Interviewer: The target is the universal stress protein UspA from Pseudonocardiaceae: MDETIVVGVDGSPVSRTALHWAVEEAKLRGCAVEAVLAWHVDYAMVIGPMSATIAAGMDRDKLREDHRRLLEDMAAEAGPEVRAVLAEGDARDVLAKASEHATLLVVGSRGAGPVREVLLGSVSSYCVHHASCPVVVVRDPKPEHVEPKPVITPGPLL

The starting minibinder is: QDLDDYIRIEVFFPTKKNKKTGEYDYEYVIFYAKKKNGEARLKPTYKTSDEAIAKELEKYARRFR

Predicted complex (target, then binder):
Amino acid sequence: MDETIVVGVDGSPVSRTALHWAVEEAKLRGCAVEAVLAWHVDYAMVIGPMSATIAAGMDRDKLREDHRRLLEDMAAEAGPEVRAVLAEGDARDVLAKASEHATLLVVGSRGAGPVREVLLGSVSSYCVHHASCPVVVVRDPKPEHVEPKPVITPGPLL
Amino acid sequence: QDLDDYIRIEVFFPTKKNKKTGEYDYEYVIFYAKKKNGEARLKPTYKTSDEAIAKELEKYARRFR
Repeated sequence: MDETIVVGVDGSPVSRTALHWAVEEAKLRGCAVEAVLAWHVDYAMVIGPMSATIAAGMDRDKLREDHRRLLEDMAAEAGPEVRAVLAEGDARDVLAKASEHATLLVVGSRGAGPVREVLLGSVSSYCVHHASCPVVVVRDPKPEHVEPKPVITPGPLL
Repeated sequence: QDLDDYIRIEVFFPTKKNKKTGEYDYEYVIFYAKKKNGEARLKPTYKTSDEAIAKELEKYARRFR
């Protein structure tokens, strides 16, 4: 199968969760997986005389390498079959473009959202309205927090 | 709650494209999957009247008990 699941990642816990979910989905479908990290220099910080001083201290190559290392670490954690793709640009534009050649676009999003409704963030909203393939938004209602279960089975609500 | 061990998955399917804005409308499904093995605990909630999309959503439902 030459189909590809594209996963947008940014180093956040929920993006790691989204990547792991996508790997399992790819196994079920027989698809390849690409983990895409979008990065860019915030040019708003380099406008004006004070910005010129700050820009002189910036190292674009180091910024790119830091993002590449993060991406490669995430891909390695998820599995050897994950292809790491580093792209310069706004995450919205990068991911929407990648959707043109993907069978599925997967992104993580913070927050639990209402049980029966969806609340989209900036990146996920853009992807849903501009991607030409289905978009999966992965959320973790209780990220990094696993509360102990009661000693008694939780059936008293019945 | 038992949902502490689950992730929430929302799948959005593009439908009609607005030629003026270039934006897609969408229909969606919500389901929950166990963090450890991907097994869902709750039945998916659909928001679609399109039978072709509903058929595609049944593929995801096969992973749930």

Designer: All structures and outcomes here are computed predictions, untested by experiment.

Interviewer: For the binder variant Y28T/K35G/P44K, which way does predicted binding move?

Designer: Downward, so the baseline stays. Strand residue 28 leaves the target's V118, and glycine in the loop at 35 gives up lysine's salt bridge to target D140 and hydrogen bond to K142's backbone. Position 44 has no lasting contact either way. The binder repositions, and no single substitution can be blamed.

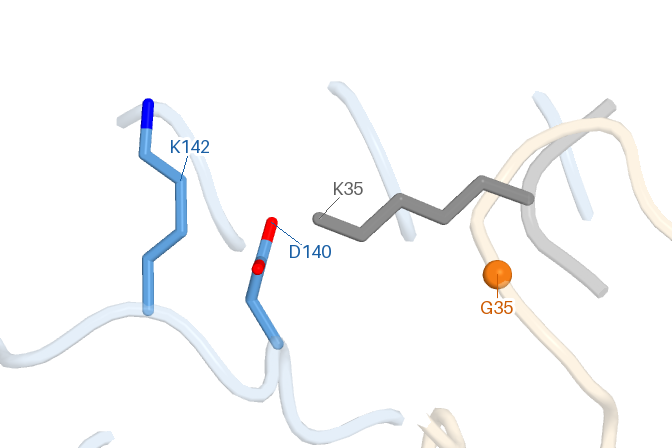
K35G beside target D140 and K142, with the old side chain gray, the new one orange and target residues blue. Only one of the repeated predictions is pictured each time, with dashes for its possible hydrogen bonds; the text counts only contacts that most of the models share.

Interviewer: Evaluate E10N/Y60T: better, worse or equivalent?

Designer: A far worse binder, by prediction. In the first strand, asparagine keeps E10's backbone pairing with target V137 but loses its salt bridge to R139 and packing against V118. In the helix, the short threonine drops Y60's hydrogen bond to target R29.

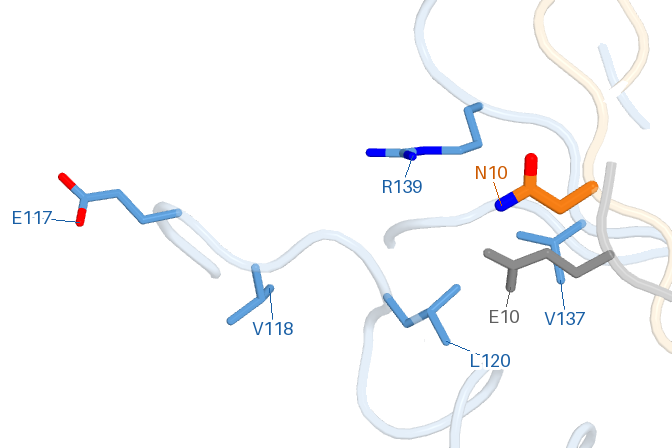
E10N with target V118, V137 and R139.

Interviewer: What's the likely effect of P14W?

Designer: Likely a large loss in binding, with no reliable placement on the target. This first-strand proline nestles against target C133 and P134. Tryptophan may be too bulky there, or the backbone may need proline's rigidity.

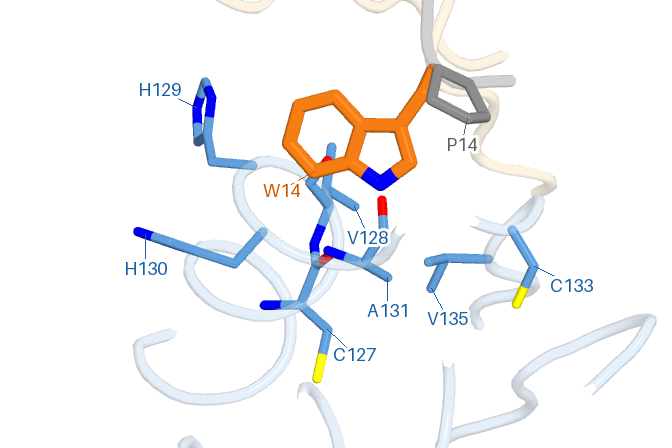
P14W overlaid on the baseline's pose, near target V128, C133 and V135.

Interviewer: Does I30Q/Y32H render the binder less effective?

Designer: Yes, it is predicted to. In the second strand, I30 lies against target R116, E117 and V118, whereas polar glutamine only grazes V115. Either ring at 32 just brushes that same valine, so lost packing at 30 is a plausible cause, though it isn't isolated.

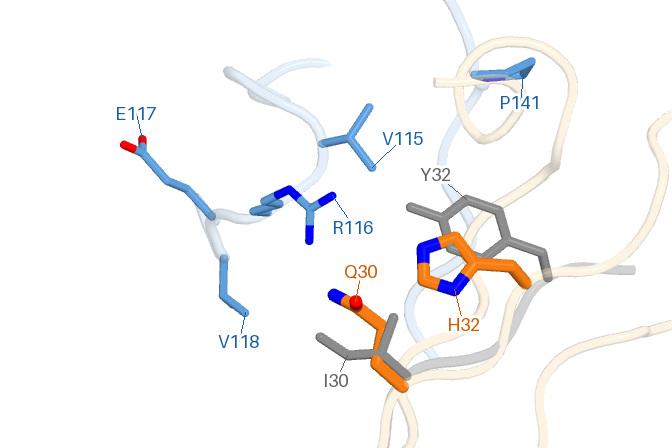
I30Q/Y32H with target V115, R116, E117 and V118.

Interviewer: Which direction does F12A/R63A take binding?

Designer: Sharply downward in the prediction, with no dependable complex. F12, in the first strand, covers a hydrophobic patch of target V118, L120, V128 and V137. R63, in the helix, forms a salt bridge with target E25 and leans on L28. Alanine is too small for either job, and either loss could matter.

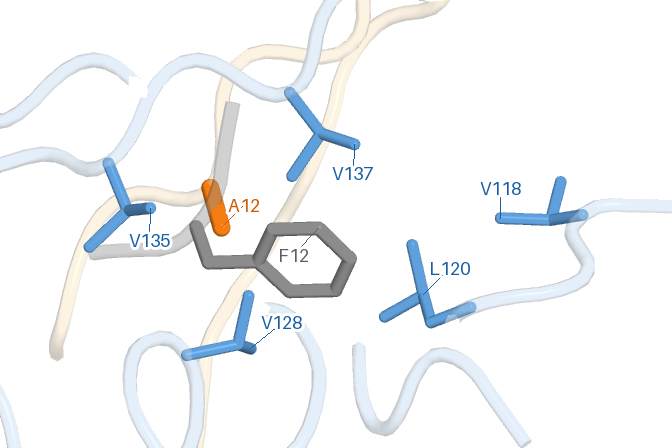
F12A with target V118, L120, V128 and V137.

Interviewer: Is Y26W/Y32W/Y60D better, worse or equivalent?

Designer: Predicted to be far worse, and its position on the target is uncertain. Y26, in the second strand, rests on target V128 and H129, where tryptophan might crowd. Aspartate at 60 would put negative charge near target E25. Both explanations are guesses, and Y32W may contribute too.

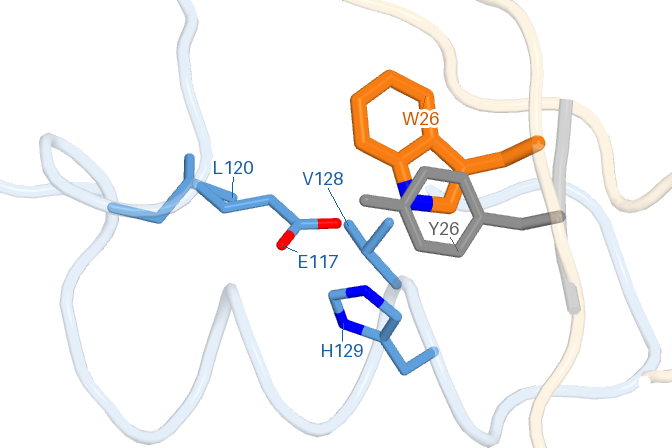
Y26W with target L120, V128 and H129.

Interviewer: What would you expect from A33E/K36P/Y60F?

Designer: Likely a gain in binding, making this the baseline. Without the hydroxyl, residue 60 trades its hydrogen bond to target R29 for packing against W21, E25, L104 and V136, a mostly hydrophobic surface suited to phenylalanine. E33, in the second strand, adds a hydrogen bond to target W21, while loop residue 36 stays clear. The binder also resettles, so the credit belongs to the set.

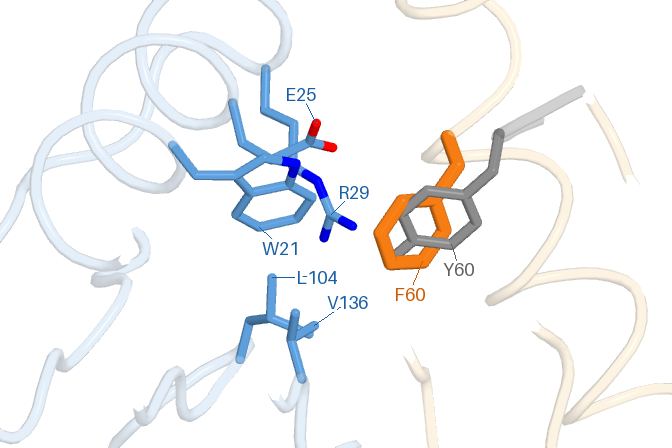
Y60F with target W21, E25, R29, L104 and V136.

Interviewer: Does Y28T/K35G make this baseline less effective?

Designer: No, it is predicted to be more effective, and both substitutions are kept. Y28 has no stable contact in this baseline, so trimming it may cost little. G35 loses the salt bridge to target D140 but removes a positive charge near K142. The binder shifts, and its D4 gains backbone pairing and a salt bridge with target K142, while its E10 lets go of R139. The earlier variant with this pair included P44K and had a different baseline; either could explain the reversal.

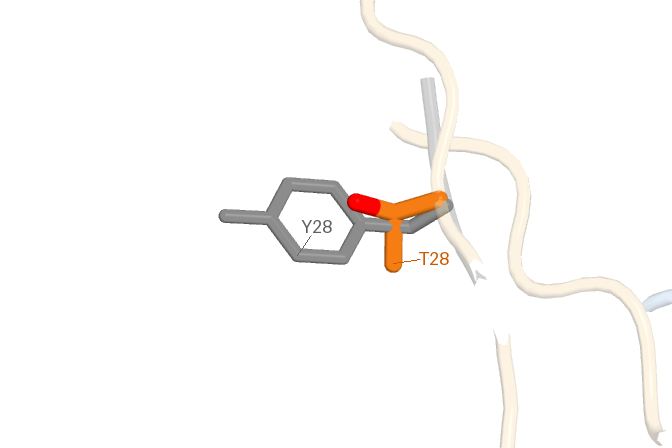
Y28T, with no target residue near enough to draw.

Interviewer: For D50N, which way does binding go?

Designer: Upward in the prediction, and it joins the baseline. Neither side chain at this loop position holds a contact with the target, and the binder's D4 even loses its salt bridge to target K142. The contacts don't explain the gain.

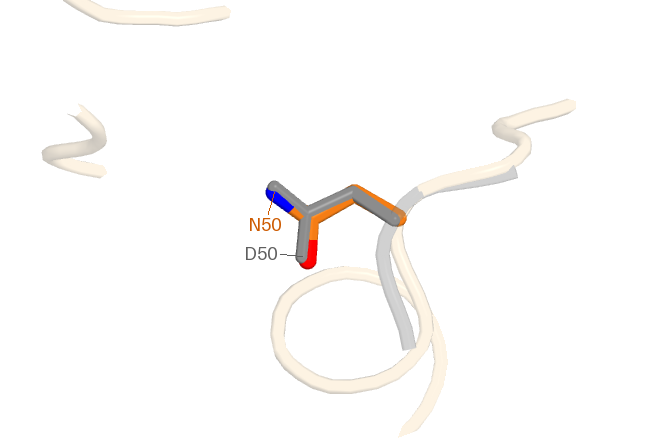
D50N, with no target residue in drawing range.

Interviewer: How do you evaluate D4S/N37D/R63Q?

Designer: A much worse predicted binder. R63 now lies along target W21, E25 and L28 and forms salt bridges with E24 and E25. Neutral glutamine retains only L28. Serine at 4 loses the backbone pairing with target K142, and loop residue 37, still skimming target E24, now shares its charge. Poorer complementarity with that acidic helix may be part of the cause.

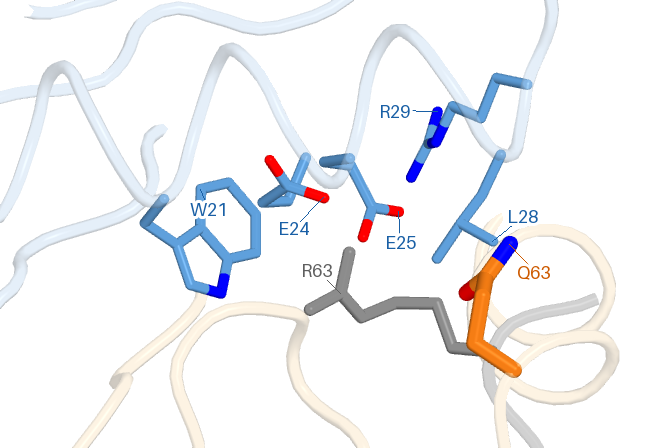
R63Q with target W21, E24, E25 and L28.

Interviewer: What's the likely effect of D4N/E33R/F60W?

Designer: Likely a large loss in binding. Arginine at 33 removes a negative charge near target E24 and rests on W21, but the binder moves and N4 loses its hold on target K142. W60 makes no lasting contact where phenylalanine met target W21, E25 and L104, suggesting the larger ring may not fit.

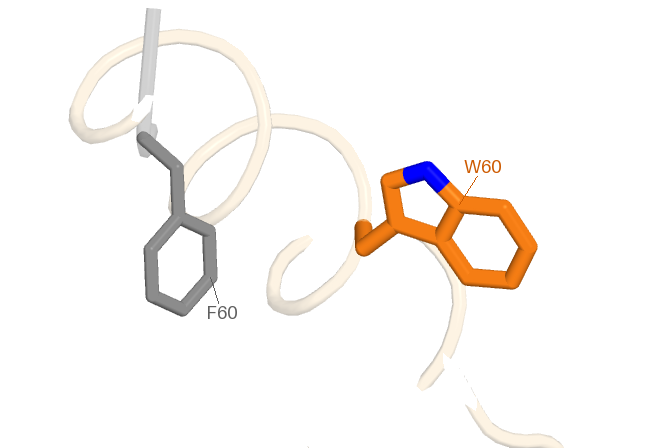
F60W, with the old binder overlaid on the new pose and no target residue near enough to draw.

Interviewer: Does F60H/R63S leave the binder less effective?

Designer: Yes, far less in the prediction. Histidine hydrogen-bonds to target R29, as tyrosine did, and abandons phenylalanine's packing. Serine keeps target L28 but loses both salt bridges. Hydrophobic contact and charge pairing go together, so their shares can't be separated.

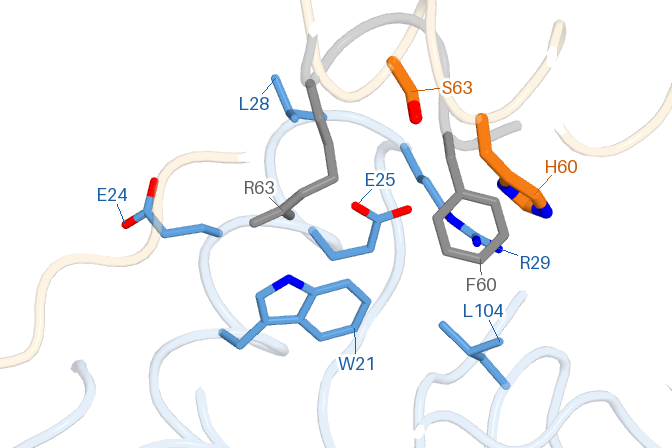
F60H/R63S with target W21, E24, E25, L28, R29 and L104.

Interviewer: In which direction does R8Q/N37R/K59L move binding?

Designer: Downward, as modelled. Q8 in the first strand and L59 in the helix remove positive charges near target R139 and R29, respectively, which looks helpful, and R37 merely brushes target E24. But Q8 keeps only backbone pairing with R139, losing arginine's packing, and the binder's D4 unpairs from target K142. Those losses may outweigh the relieved repulsion.

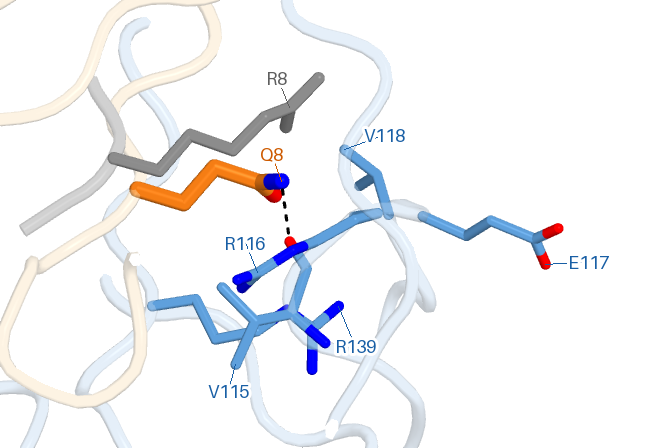
R8Q with target V115, E117 and R139.

Interviewer: Is P14V/Y24L better, worse or equivalent?

Designer: Far worse, by prediction. Y24, in the second strand, spreads across target H129, H130, A131 and S132, with a backbone hydrogen bond to H129. Leucine keeps only packing against H129. Valine at 14 leaves target C133 and P134, and the binder shifts. Both rings may help seat it here.

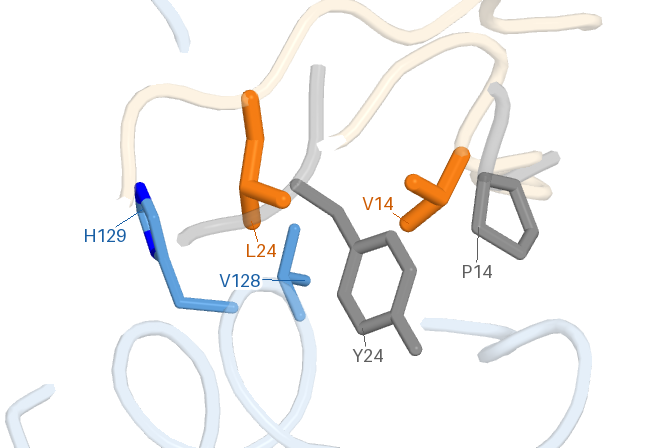
P14V/Y24L near target V128 and H129, with the old binder overlaid on the new pose.

Interviewer: What's the likely effect of E56R?

Designer: Likely a loss in binding. Both side chains at this helix position lie against target P134, so the local contact doesn't explain it. Elsewhere, the binder's R41 and R63 lose their salt bridges to target E24, hinting at an indirect effect.

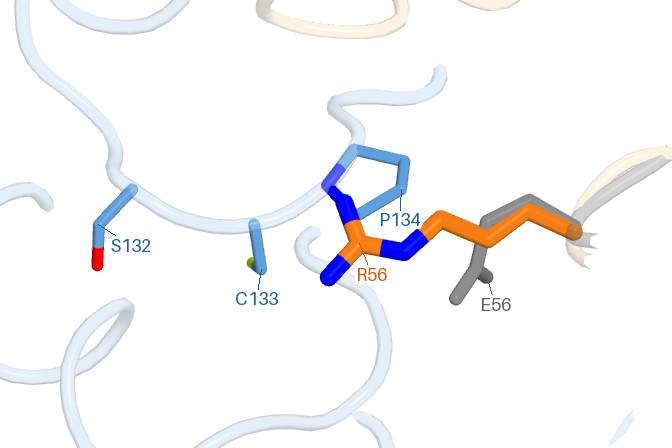
E56R with target S132, C133 and P134.

Interviewer: Does Y24K/R62I render the binder less effective?

Designer: Yes, it is predicted to be much less effective. Lysine keeps the contacts with target H129 and adds a hydrogen bond to A131's backbone, but lacks tyrosine's broad packing. In the helix, isoleucine still meets target L28 but cannot make arginine's hydrogen bond to its backbone. The salt bridges to target E24 also disappear, so the ring may be only part of the story.

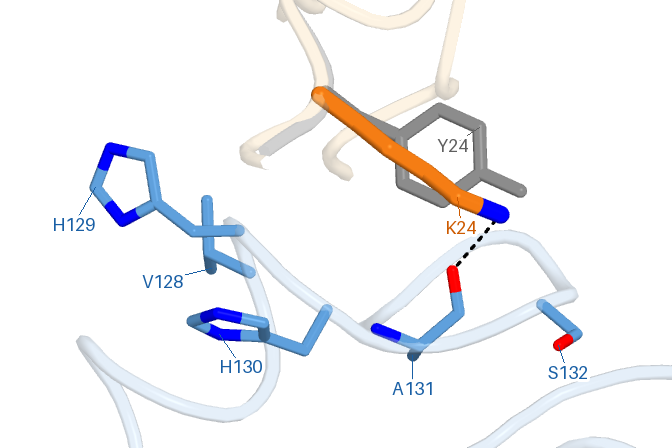
Y24K with target H129, H130, A131 and S132.

Interviewer: Which design comes out best overall?

Designer: The baseline carrying Y28T/A33E/K35G/K36P/D50N/Y60F, which has a confidently modelled interface and is predicted to bind far better than the start. Its sequence is: QDLDDYIRIEVFFPTKKNKKTGEYDYETVIFYEKGPNGEARLKPTYKTSNEAIAKELEKFARRFR

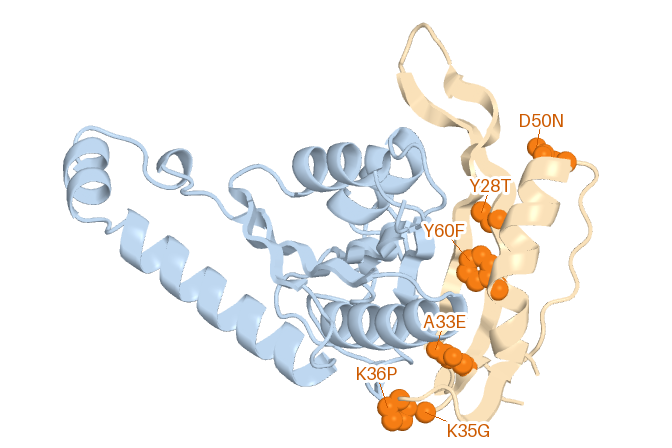
The final complex, with the target pale blue, the binder pale orange and side chains that differ from the start as orange spheres.

Interviewer: What does this target want from a binder?

Designer: The predictions favor a strand whose backbone, at binder positions 8, 10 and 12, pairs with target R139, V137 and V135, extended by D4 against K142. Around it, they favor phenylalanine at 12 over target V128 and V137, compact proline at 14 against C133 and P134, and tyrosine's broad ring at 24 across H129 to S132.

On the binder's helix, they favor phenylalanine at 60 against target W21 and L104, arginine at 62 reaching L28's backbone, and arginine at 63 pairing with E24 and E25, supported by the binder's R41 at E24.

They argue against tryptophan at 14 and arginine at 56, each tested alone. Less certainly, because the substitutions come in groups, they disfavor polar or larger replacements for F60, shortening or neutralizing R63, and removing the rings at 12 and 24. Relieving a like-charge pair is no guarantee of a predicted gain if packing is lost with it.